# Reading a minibinder interface on translation initiation factor IF-3

A binder for translation initiation factor IF-3 from Bifidobacteriaceae faces a mixed surface, where small hydrophobic side chains sit among charged and polar ones. It must cover the greasy parts without burying a charge that has no partner.

Target sequence: MRIGVIISDEPRINDEIRVSQVRLIGPNGEQVGVIATSVALNLAKEANLDLVEVAPNAKPPVAKLIDYGKFKYNEKIKAREARRNQSTAEIKEIRFRLKIDDHDFEVKKGHVVRFLNGGDKVKVTIMLRGREQSRPIGGVELLQRLAQEVEEYGTVEFAPKQEGRNIIMTLAPKGKKVHAQSEQRRRGDQSRAERQARQAARLAAKQEAQAQAAAEAKAAVASDKPKTSETK

Starting binder, 76 residues in three helices: SESEELEERLKRISIRLARELRRALQRGESPEVIRSILNRLVPVAMILMGFKGGELPEPTDDPEENARMFEELFGQ

Predicted structure:
């Protein structure tokens, strides 16, 4: 076992993908289906694309054909610009007591939203007193309520966790623009891909049957003058 | 555009593989050779149908006609 195997935040690409099969996604999201990794790699090479393992924990892992070098370069550009813009950004902290009333809750929620919209992370701390420390469920529920109410503006980076006398949750801002495909569109694309996969499998089976029949006919002609081997 | 260039590369790959399939059928190549060609051709064809919209045609009972359908689907 060697230490250099570890790693990493970066996905496996091309020859780093060691599994025998992957679920292939085309460059525009086409759902090709499960194919041999060697076939996917050859297609990537011929099309001048990279094969990127985007879901390593799926069974089989999901890989996508993309120009990963260009993607990675663009991600570095975006990160450098974000770091430059973030040079003054910090994690803002907002503290709650467990027994906060609705008015104060709304005021503090407003501050959380403003910070998230400004691109800041927000550390939300529930301060527990005496006997409350042995029963933290109310603080967890309060943080979960806050997370749900601000989900348009931010996502939970670190879930509520008790640290000493406090329960702490961290929210990260969502980008100005979050783009997600609708559920309807995804269902339609999957249904079409499944139909195409079934038709492709039927075609492959018919082509293989023709080749098998031709091979059997060729073998039968070759055996019309069989050689007899000796008895026993 | 980059998308159009990719589509053209995929078309060329698809046409080459479809012609390879047709010739392999005509020469009576083994089922393993035919399967190898199809395993490379079908993914490319499915990706190309994503660019143009549409679905692969229903296969016929004639394997050589099916190979011509792939060749004509993306080539001229």
């Amino acid at each position: 076992m060697r230490i250099g195997v570890i790693i990493s935040d970066e996905p496996r690409i091309n020859d780093e993908i060691r599994v025998s099969q992957v679920r292939l996604i085309g460059p525009n999201g086409e759902q090709v289906g499960v194919i041999a990794t060697s076939v996917a790699l050859n297609l990537a090479k011929e099309a001048n694309l990279d094969l990127v393992e985007v879901a390593p924990n799926a069974k089989p892992p999901v890989a996508k054909l993309i120009d990963y070098g260009k993607f990675k370069y663009n991600e570095k550009i975006k990160a450098r610009e974000a770091r430059r813009n973030q040079s003054t950004a910090e994690i803002k902290e907002i503290r709650f007591r467990l027994k906060i009333d609705d008015h104060d809750f709304e005021v503090k929620k407003g501050h959380v939203v403003r910070f998230l919209n400004g691109g800041d992370k927000v550390k939300v701390t529930i301060m527990l007193r005496g006997r409350e420390q042995s029963r933290p469920i109310g603080g967890v529920e309060l943080l979960q309520r806050l997370a749900q109410e601000v989900e348009e503006y931010g996502t939970v980076e670190f879930a509520p966790k008790q640290e000493g006398r406090n329960i702490i949750m961290t929210l990260a801002p969502k980008g100005k623009k979050v783009h997600a495909q609708s559920e309807q569109r995804r269902r339609g694309d999957q249904s079409r891909a499944e139909r195409q996969a079934r038709q492709a499998a039927r075609l492959a089976a018919k082509q293989e049957a023709q080749a098998q029949a031709a091979a059997e006919a060729k073998a039968a002609v070759a055996s019309d003058k069989p050689k007899t081997s000796e008895t026993k | 555009s980059e998308s159009e260039e990719l589509e053209e590369r995929l078309k060329r790959i698809s046409i080459r593989l479809a012609r390879e399939l047709r010739r392999a059928l005509q020469r009576g190549e083994s089922p393993e050779v035919i399967r190898s060609i199809l395993n490379r051709l079908v993914p490319v064809a499915m990706i190309l149908m994503g660019f143009k919209g549409g679905e692969l045609p229903e296969p016929t009972d004639d394997p050589e006609e099916n190979a011509r359908m792939f060749e004509e689907l993306f080539g001229q």

All structures here are predicted, and each effect comes from comparing modelled interfaces, not from measurement. Each candidate changes the parent sequence, the best binder up to that point. Changed residues always belong to the binder, and their partners to the target.

## 1. G54Q

Problem: Gly54, in a loop, hydrogen-bonds through its backbone to target Gln196. In the computational model, does G54Q tighten or loosen the complex?

Solution: It loosens the modelled complex greatly, leaving no reliable placement. While this loop rests against the target, it may need glycine's flexibility.

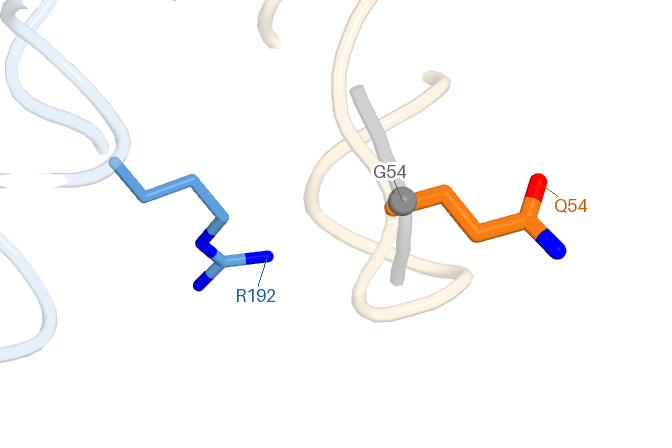
G54Q overlaid on the parent's pose near Arg192, with the old side chain gray, the new one orange and target residues blue. Here and below, any dashes link polar atoms that lie close in one sampled model; the text follows the consensus of the predictions, so the two can differ.

## 2. R35L

Problem: Arg35, in helix 2, lies against target Glu208 and forms a salt bridge with it. What is R35L likely to do to binding?

Solution: Likely diminish it sharply. The model cannot dock this candidate convincingly, perhaps because leucine offers the carboxylate no countercharge.

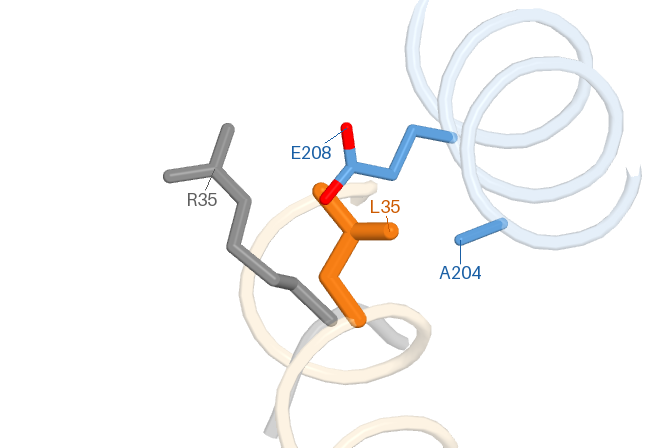
R35L overlaid on the parent's pose, with target Ala204 and Glu208.

## 3. E2D/E55N/P59D

Problem: Glu2 in helix 1 pairs with target Lys70. In the loop, Glu55 pairs with Arg195 and touches Gln196, while Pro59 meets Arg202, Leu203 and Lys206. Would ordering E2D/E55N/P59D give me a better binder?

Solution: No, a much worse one is predicted, with no dependable pose. Shorter reach, a lost charge or a floppier loop could each be responsible.

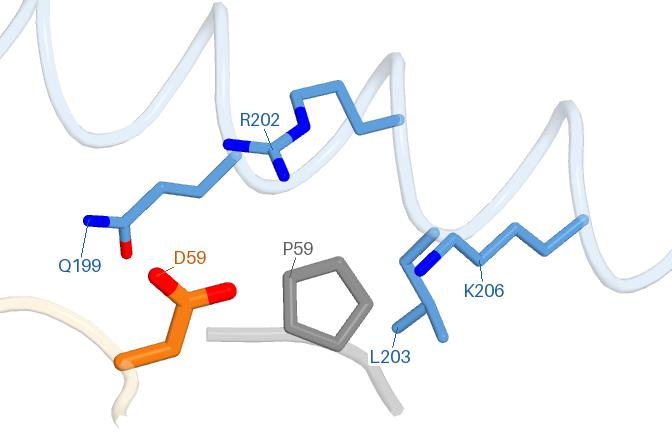
P59D overlaid on the parent's pose, with target Gln199, Arg202, Leu203 and Lys206.

## 4. R9A

Problem: Arg9, in helix 1, hydrogen-bonds to the backbone of target Ala47. After R9A, how well does this binder bind?

Solution: Probably far less well, and its position becomes uncertain. Alanine's side chain cannot donate a hydrogen bond, which suggests this one helps anchor helix 1.

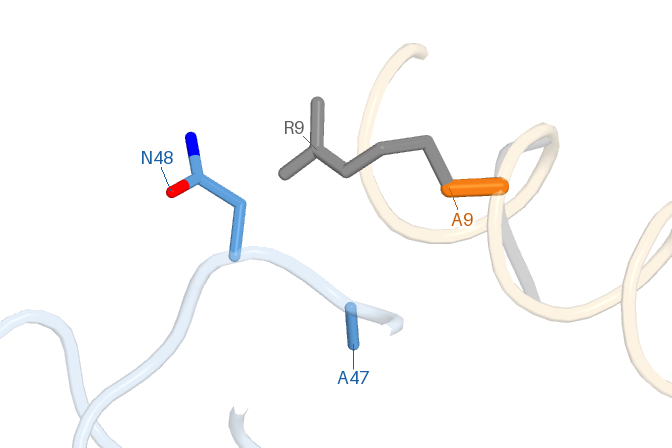
R9A overlaid on the parent's pose, with target Ala47 and Asn48.

## 5. L38I/P59Q/P63E

Problem: Leu38 in helix 2 contacts target Ala204 and Gln207, Pro59 rests on Arg202, Leu203 and Lys206, and Pro63 in helix 3 meets Gln207 and Gln210. What's the verdict on L38I/P59Q/P63E?

Solution: Very unfavourable, with much weaker predicted binding and no trustworthy complex. Losing two rigid prolines may unsettle the loop, though no change is isolated.

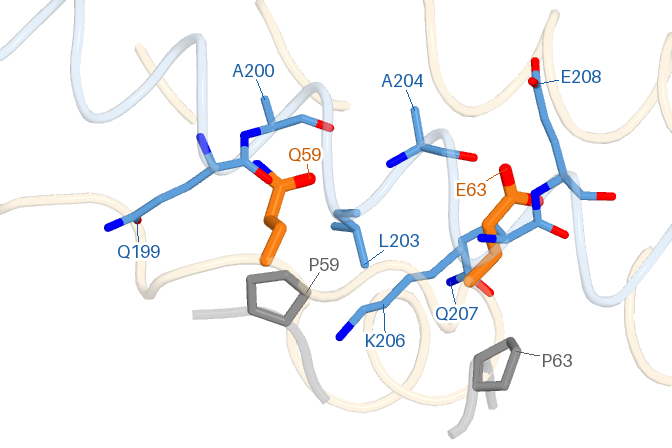
P59Q/P63E overlaid on the parent's pose, with target residues including Leu203, Lys206 and Gln207.

## 6. L6V/G53N/L56D

Problem: Leu6, in helix 1, sits against target Pro27 and Leu49. In the loop, Gly53 grazes Arg192, and Leu56 grazes Gln196, Gln199 and Ala200. Is L6V/G53N/L56D tolerated without loss of affinity?

Solution: No, predicted affinity falls steeply and no clear pose emerges. Valine may fall short of the hydrophobic pair, or the polar replacements may disturb the loop.

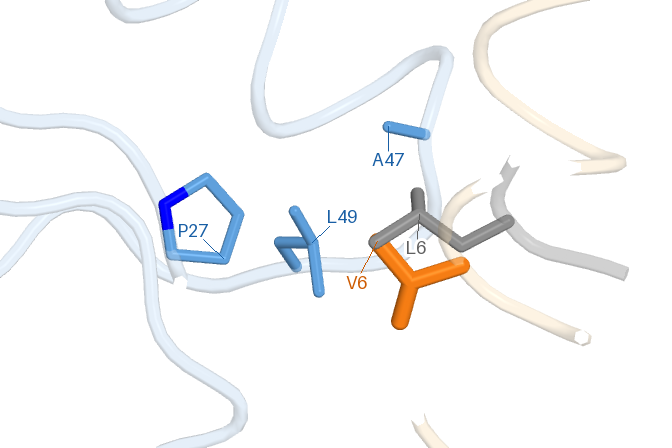
L6V with target Pro27, Ala47 and Leu49.

## 7. D61H

Problem: Asp61, in the loop, forms a salt bridge with target Lys206. Does D61H tighten or loosen the modelled complex?

Solution: It loosens it severely, and the model finds no firm arrangement. Histidine lacks the negative charge that presumably holds the lysine.

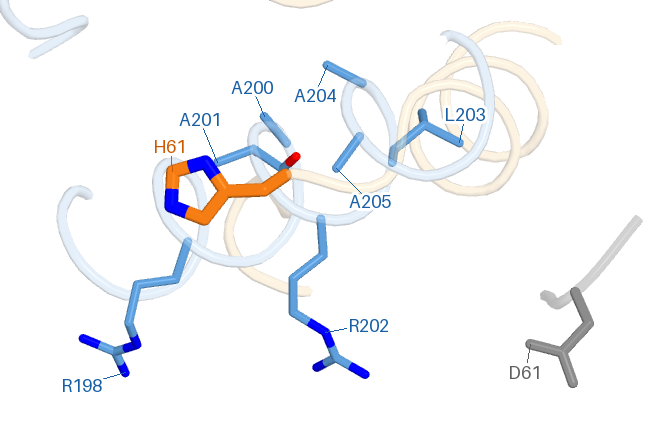
D61H overlaid on the parent's pose, with target residues including Arg198, Arg202 and Leu203.

## 8. P31Q

Problem: Pro31, early in helix 2, touches target Ala211 and Gln212. What is P31Q likely to do to binding?

Solution: Likely diminish it a great deal, as the docking becomes unreliable. Proline's compact ring may suit both the helix start and the neighbouring alanine better than flexible, polar glutamine.

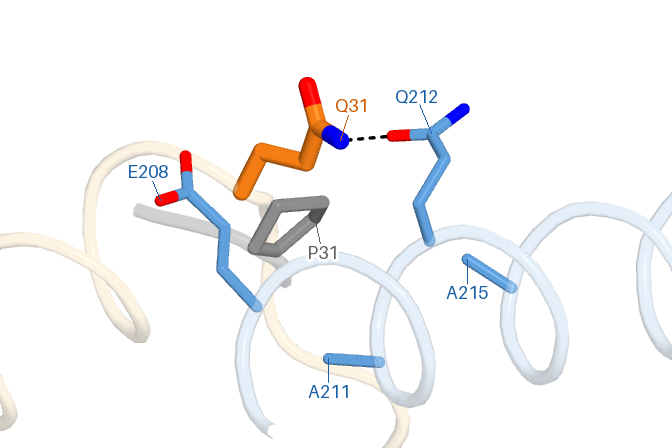
P31Q with target Glu208, Ala211, Gln212 and Ala215.

## 9. R40Y

Problem: Arg40, in helix 2, only brushes target Val39 and Asn42. Would ordering R40Y give me a better binder?

Solution: No, the prediction is a worse binder. Tyrosine makes fuller contact with both residues, but binder Glu58 loses its hydrogen bond to target Gln199. The local gain may come at a cost to the fit elsewhere.

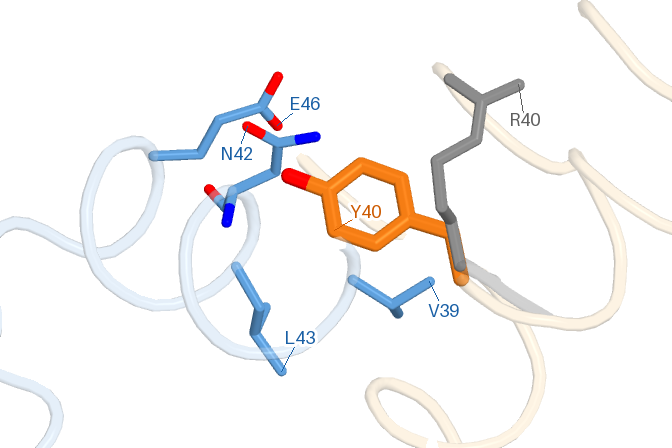
R40Y with target Val39, Asn42, Leu43 and Glu46.

## 10. L6F/S30G/N39G

Problem: Leu6 contacts target Pro27 and Leu49, Ser30 in a loop has no stable partner, and Asn39 in helix 2 skims Val39. After L6F/S30G/N39G, how well does this binder bind?

Solution: Probably much less well, with no credible pose. Phenylalanine may crowd its site, or the glycines may destabilise helix 2.

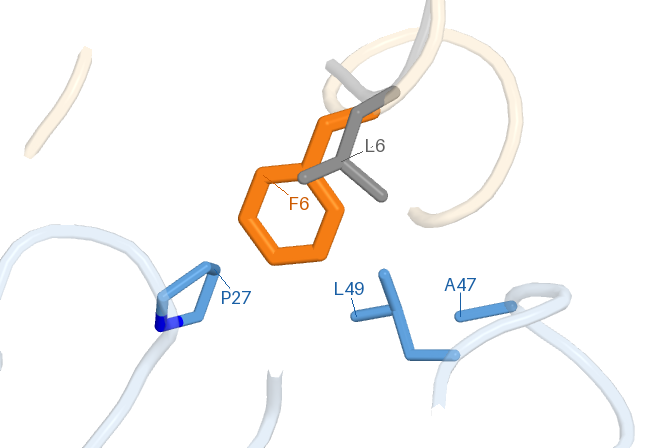
L6F overlaid on the parent's pose, with target Pro27, Ala47 and Leu49.

## 11. L17K

Problem: Leu17, in helix 1, makes no lasting contact with the target. What's the verdict on L17K?

Solution: Favourable: predicted binding improves. Lys17 forms a salt bridge with target Glu46, and binder Arg40 settles against Val39. A long, positive side chain apparently reaches an acid that leucine cannot use. L17K joins the parent sequence.

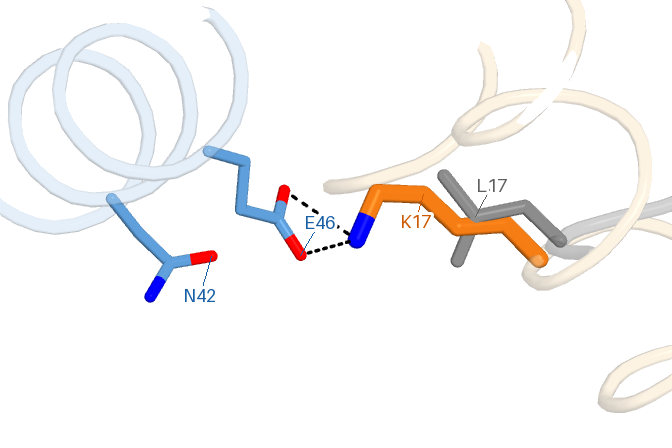
L17K with target Asn42 and Glu46.

## 12. R40A/F51L/E58I

Problem: In helix 2, Arg40 now rests on target Val39, and Phe51 grazes Asn28 and Glu30. In the loop, Glu58 bonds to Gln199 and pairs with Arg202. Is R40A/F51L/E58I tolerated without loss of affinity?

Solution: No, much of the predicted affinity is lost. Ala40 hardly reaches Val39, Leu51 only brushes Glu30, and Ile58 has no regular partner. The binder shifts, bringing its Arg9 against Asn48 but parting its Pro31 from Gln212 and its Arg35 from Glu208. Losing contacts with little in return plausibly explains the drop.

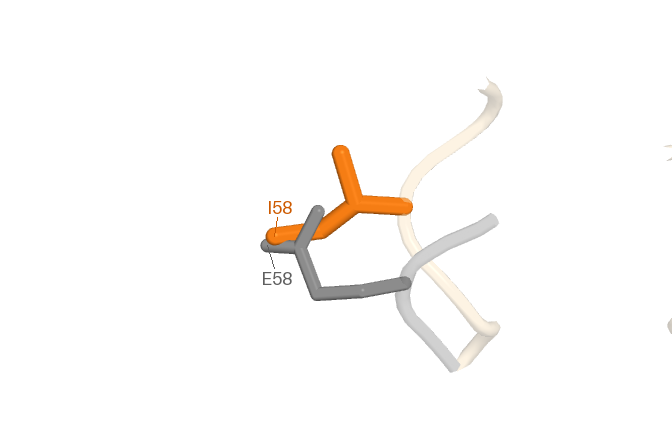
E58I, with the old binder overlaid on the new pose and no target residue near enough to draw.

## 13. L10F/M46K/F51L

Problem: Leu10, in helix 1, lightly touches target Leu43 and Ala47. In helix 2, Met46 contacts Val32, Ala197 and Ala200, and Phe51 grazes Asn28 and Glu30. Does L10F/M46K/F51L tighten or loosen the modelled complex?

Solution: It tightens the modelled complex. Phe10 spans Pro27, Leu43, Ala47 and Leu49. Lys46 lies along Val32 and hydrogen-bonds to its backbone, while Leu51 fits against Asn28 and Glu30. The pose moves, and binder Ile13 gains Leu43.

The contacts with target Gln212 and Glu208 disappear here too, so fuller coverage of the hydrophobic patch may compensate. No change earns sole credit, and all three enter the parent sequence.

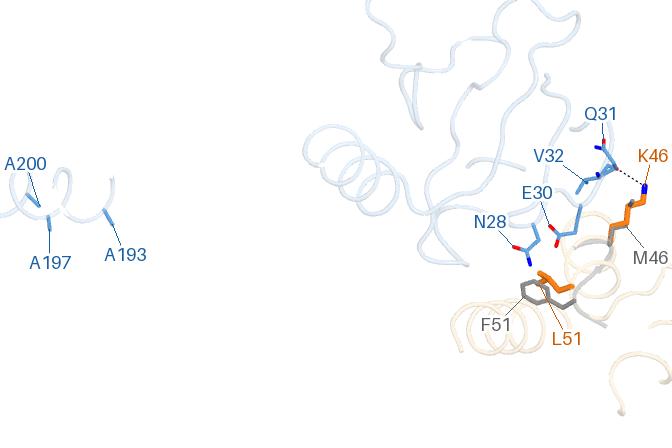
M46K/F51L with target residues including Asn28, Glu30 and Val32.

## 14. E2F/I47E/L51D

Problem: Glu2 pairs with target Lys70, Ile47 in helix 2 covers Gly26 and Val32, and Leu51 meets Asn28 and Glu30. What is E2F/I47E/L51D likely to do to binding?

Solution: Likely diminish it drastically, leaving no well-defined complex. The candidate removes a salt-bridging acid and puts new acids near hydrophobic Val32 and negative Glu30. Any of these could hurt.

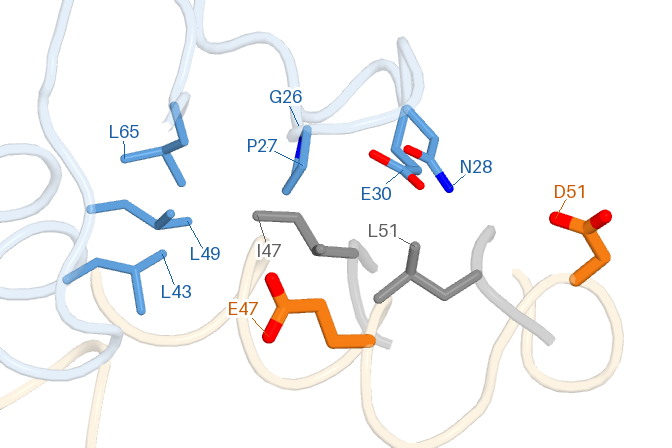
I47E/L51D overlaid on the parent's pose, with target residues including Gly26, Pro27, Asn28 and Glu30.

## 15. V44P/G54R/F74L

Problem: Val44, in helix 2, contacts target Leu43. Gly54 now has no consistent partner, nor does Phe74 in helix 3. Would ordering V44P/G54R/F74L give me a better binder?

Solution: Yes, a better binder is predicted. Pro44 keeps the Leu43 contact, while Arg54 and Leu74 find no steady partners, so contacts do not explain the gain. Position 54 may accept a side chain now that its bond to Gln196 is gone. All three changes carry forward.

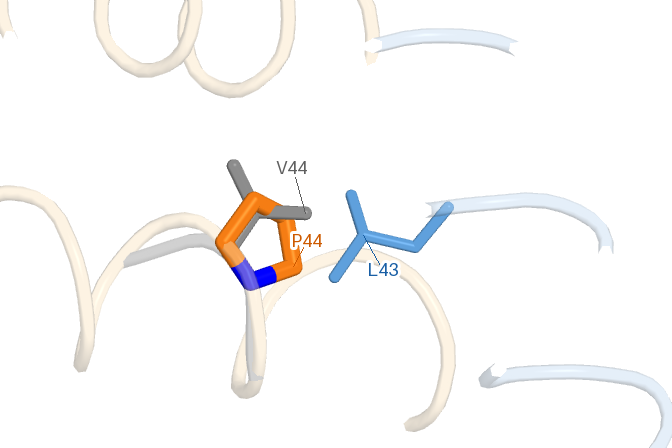
V44P with target Leu43.

## 16. R16Y

Problem: Arg16, in helix 1, originally paired with target Glu46 but now only skims it. After R16Y, how well does this binder bind?

Solution: Probably about as well as before. Tyr16 touches target His103, and binder Ile47 picks up Pro27. With Lys17 serving Glu46, the arginine seems dispensable, but the parent sequence stays as it is.

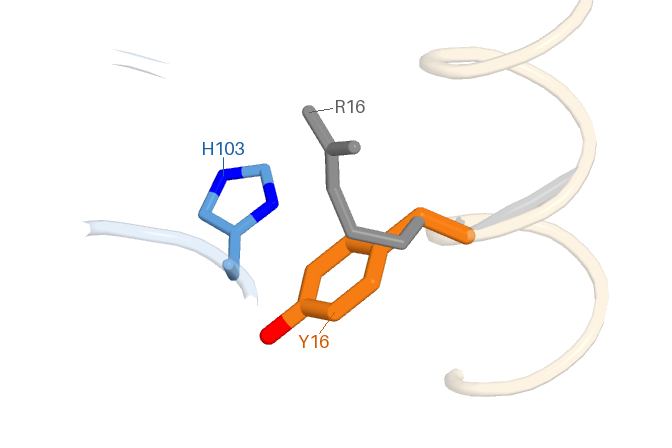
R16Y beside target His103, with the old binder overlaid on the new pose.

## 17. R9Y/K17R/L51F

Problem: Arg9 bonds to the backbone of target Ala47, Lys17 pairs with Glu46, and Leu51 contacts Asn28 and Glu30. What's the verdict on R9Y/K17R/L51F?

Solution: Strongly unfavourable, with far weaker predicted binding. Tyr9 lies against Glu46 and Ala47 and bonds to the Glu46 backbone instead. Arg17 and Phe51 keep the old partners, but the binder shifts and its Arg40 leaves Val39. The bulkier side chains may push it out of register.

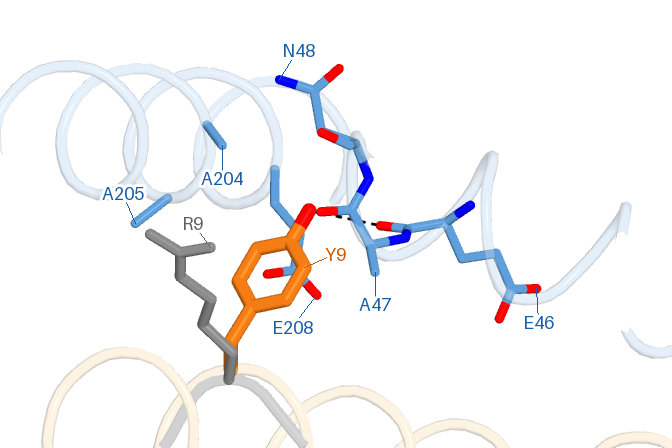
R9Y near target Glu46, Ala47 and Asn48, with the old binder overlaid on the new pose.

## 18. P44A

Problem: Pro44 rests on target Leu43. Is P44A tolerated without loss of affinity?

Solution: Yes, with predicted affinity essentially unchanged. Ala44 makes only glancing contact with Leu43, suggesting that proline itself is not essential. The parent sequence keeps Pro44.

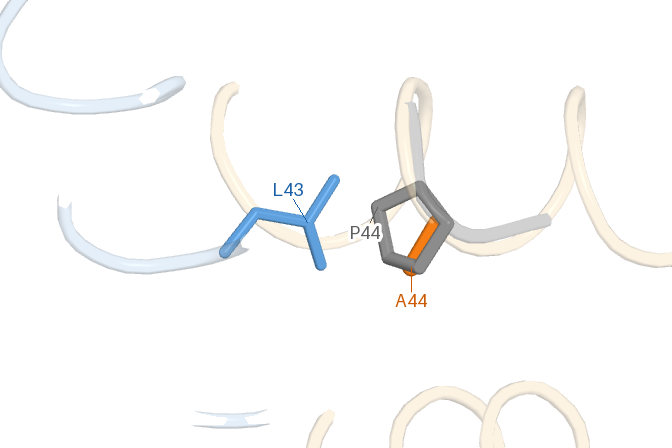
P44A with target Leu43.

## What this target asks of a binder

The best design is candidate 15, which carries L10F/L17K/V44P/M46K/F51L/G54R/F74L. It has a confidently modelled interface and is predicted to bind far better than the starting design.

Final sequence: SESEELEERFKRISIRKARELRRALQRGESPEVIRSILNRLVPPAKILMGLKGRELPEPTDDPEENARMFEELLGQ

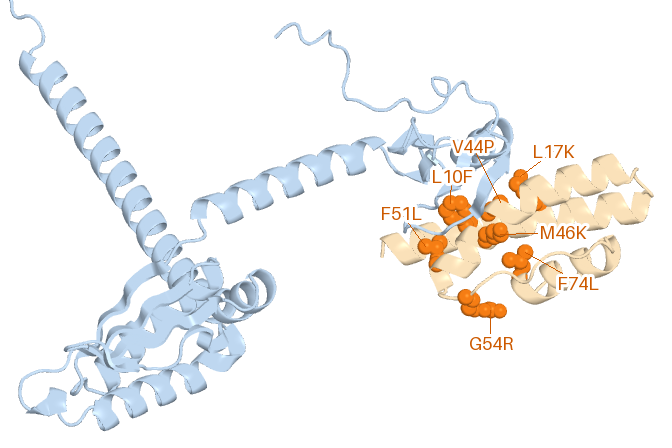
The final complex, with the target pale blue, the binder pale orange and side chains that differ from the start as orange spheres.

The predictions favor a hydrophobic centre on helices 1 and 2. Binder Phe10 covers target Pro27, Leu43, Ala47, Leu49 and Leu65, flanked by Leu6 and Ile13. Binder Pro43 and Ile47 cover target Val32, Leu51 meets Asn28 and Glu30, and position 44 accepts a small side chain beside Leu43.

Around that centre, they favor long, charged side chains: Lys17 for target Glu46, Glu2 for Lys70, Arg40 along Val39, and Arg9 and Lys46 for the backbones of Ala47 and Val32. Single changes give the clearest support for Lys17, Arg9 and Arg40.

They disfavor alanine at binder position 9 and tyrosine at 40 and, on evidence from combined changes only, acids at 47 and 51. Contacts with the target's C-terminal stretch seem important to the starting design but are absent from the final interface, so they appear worth giving up only when the main patch is better covered.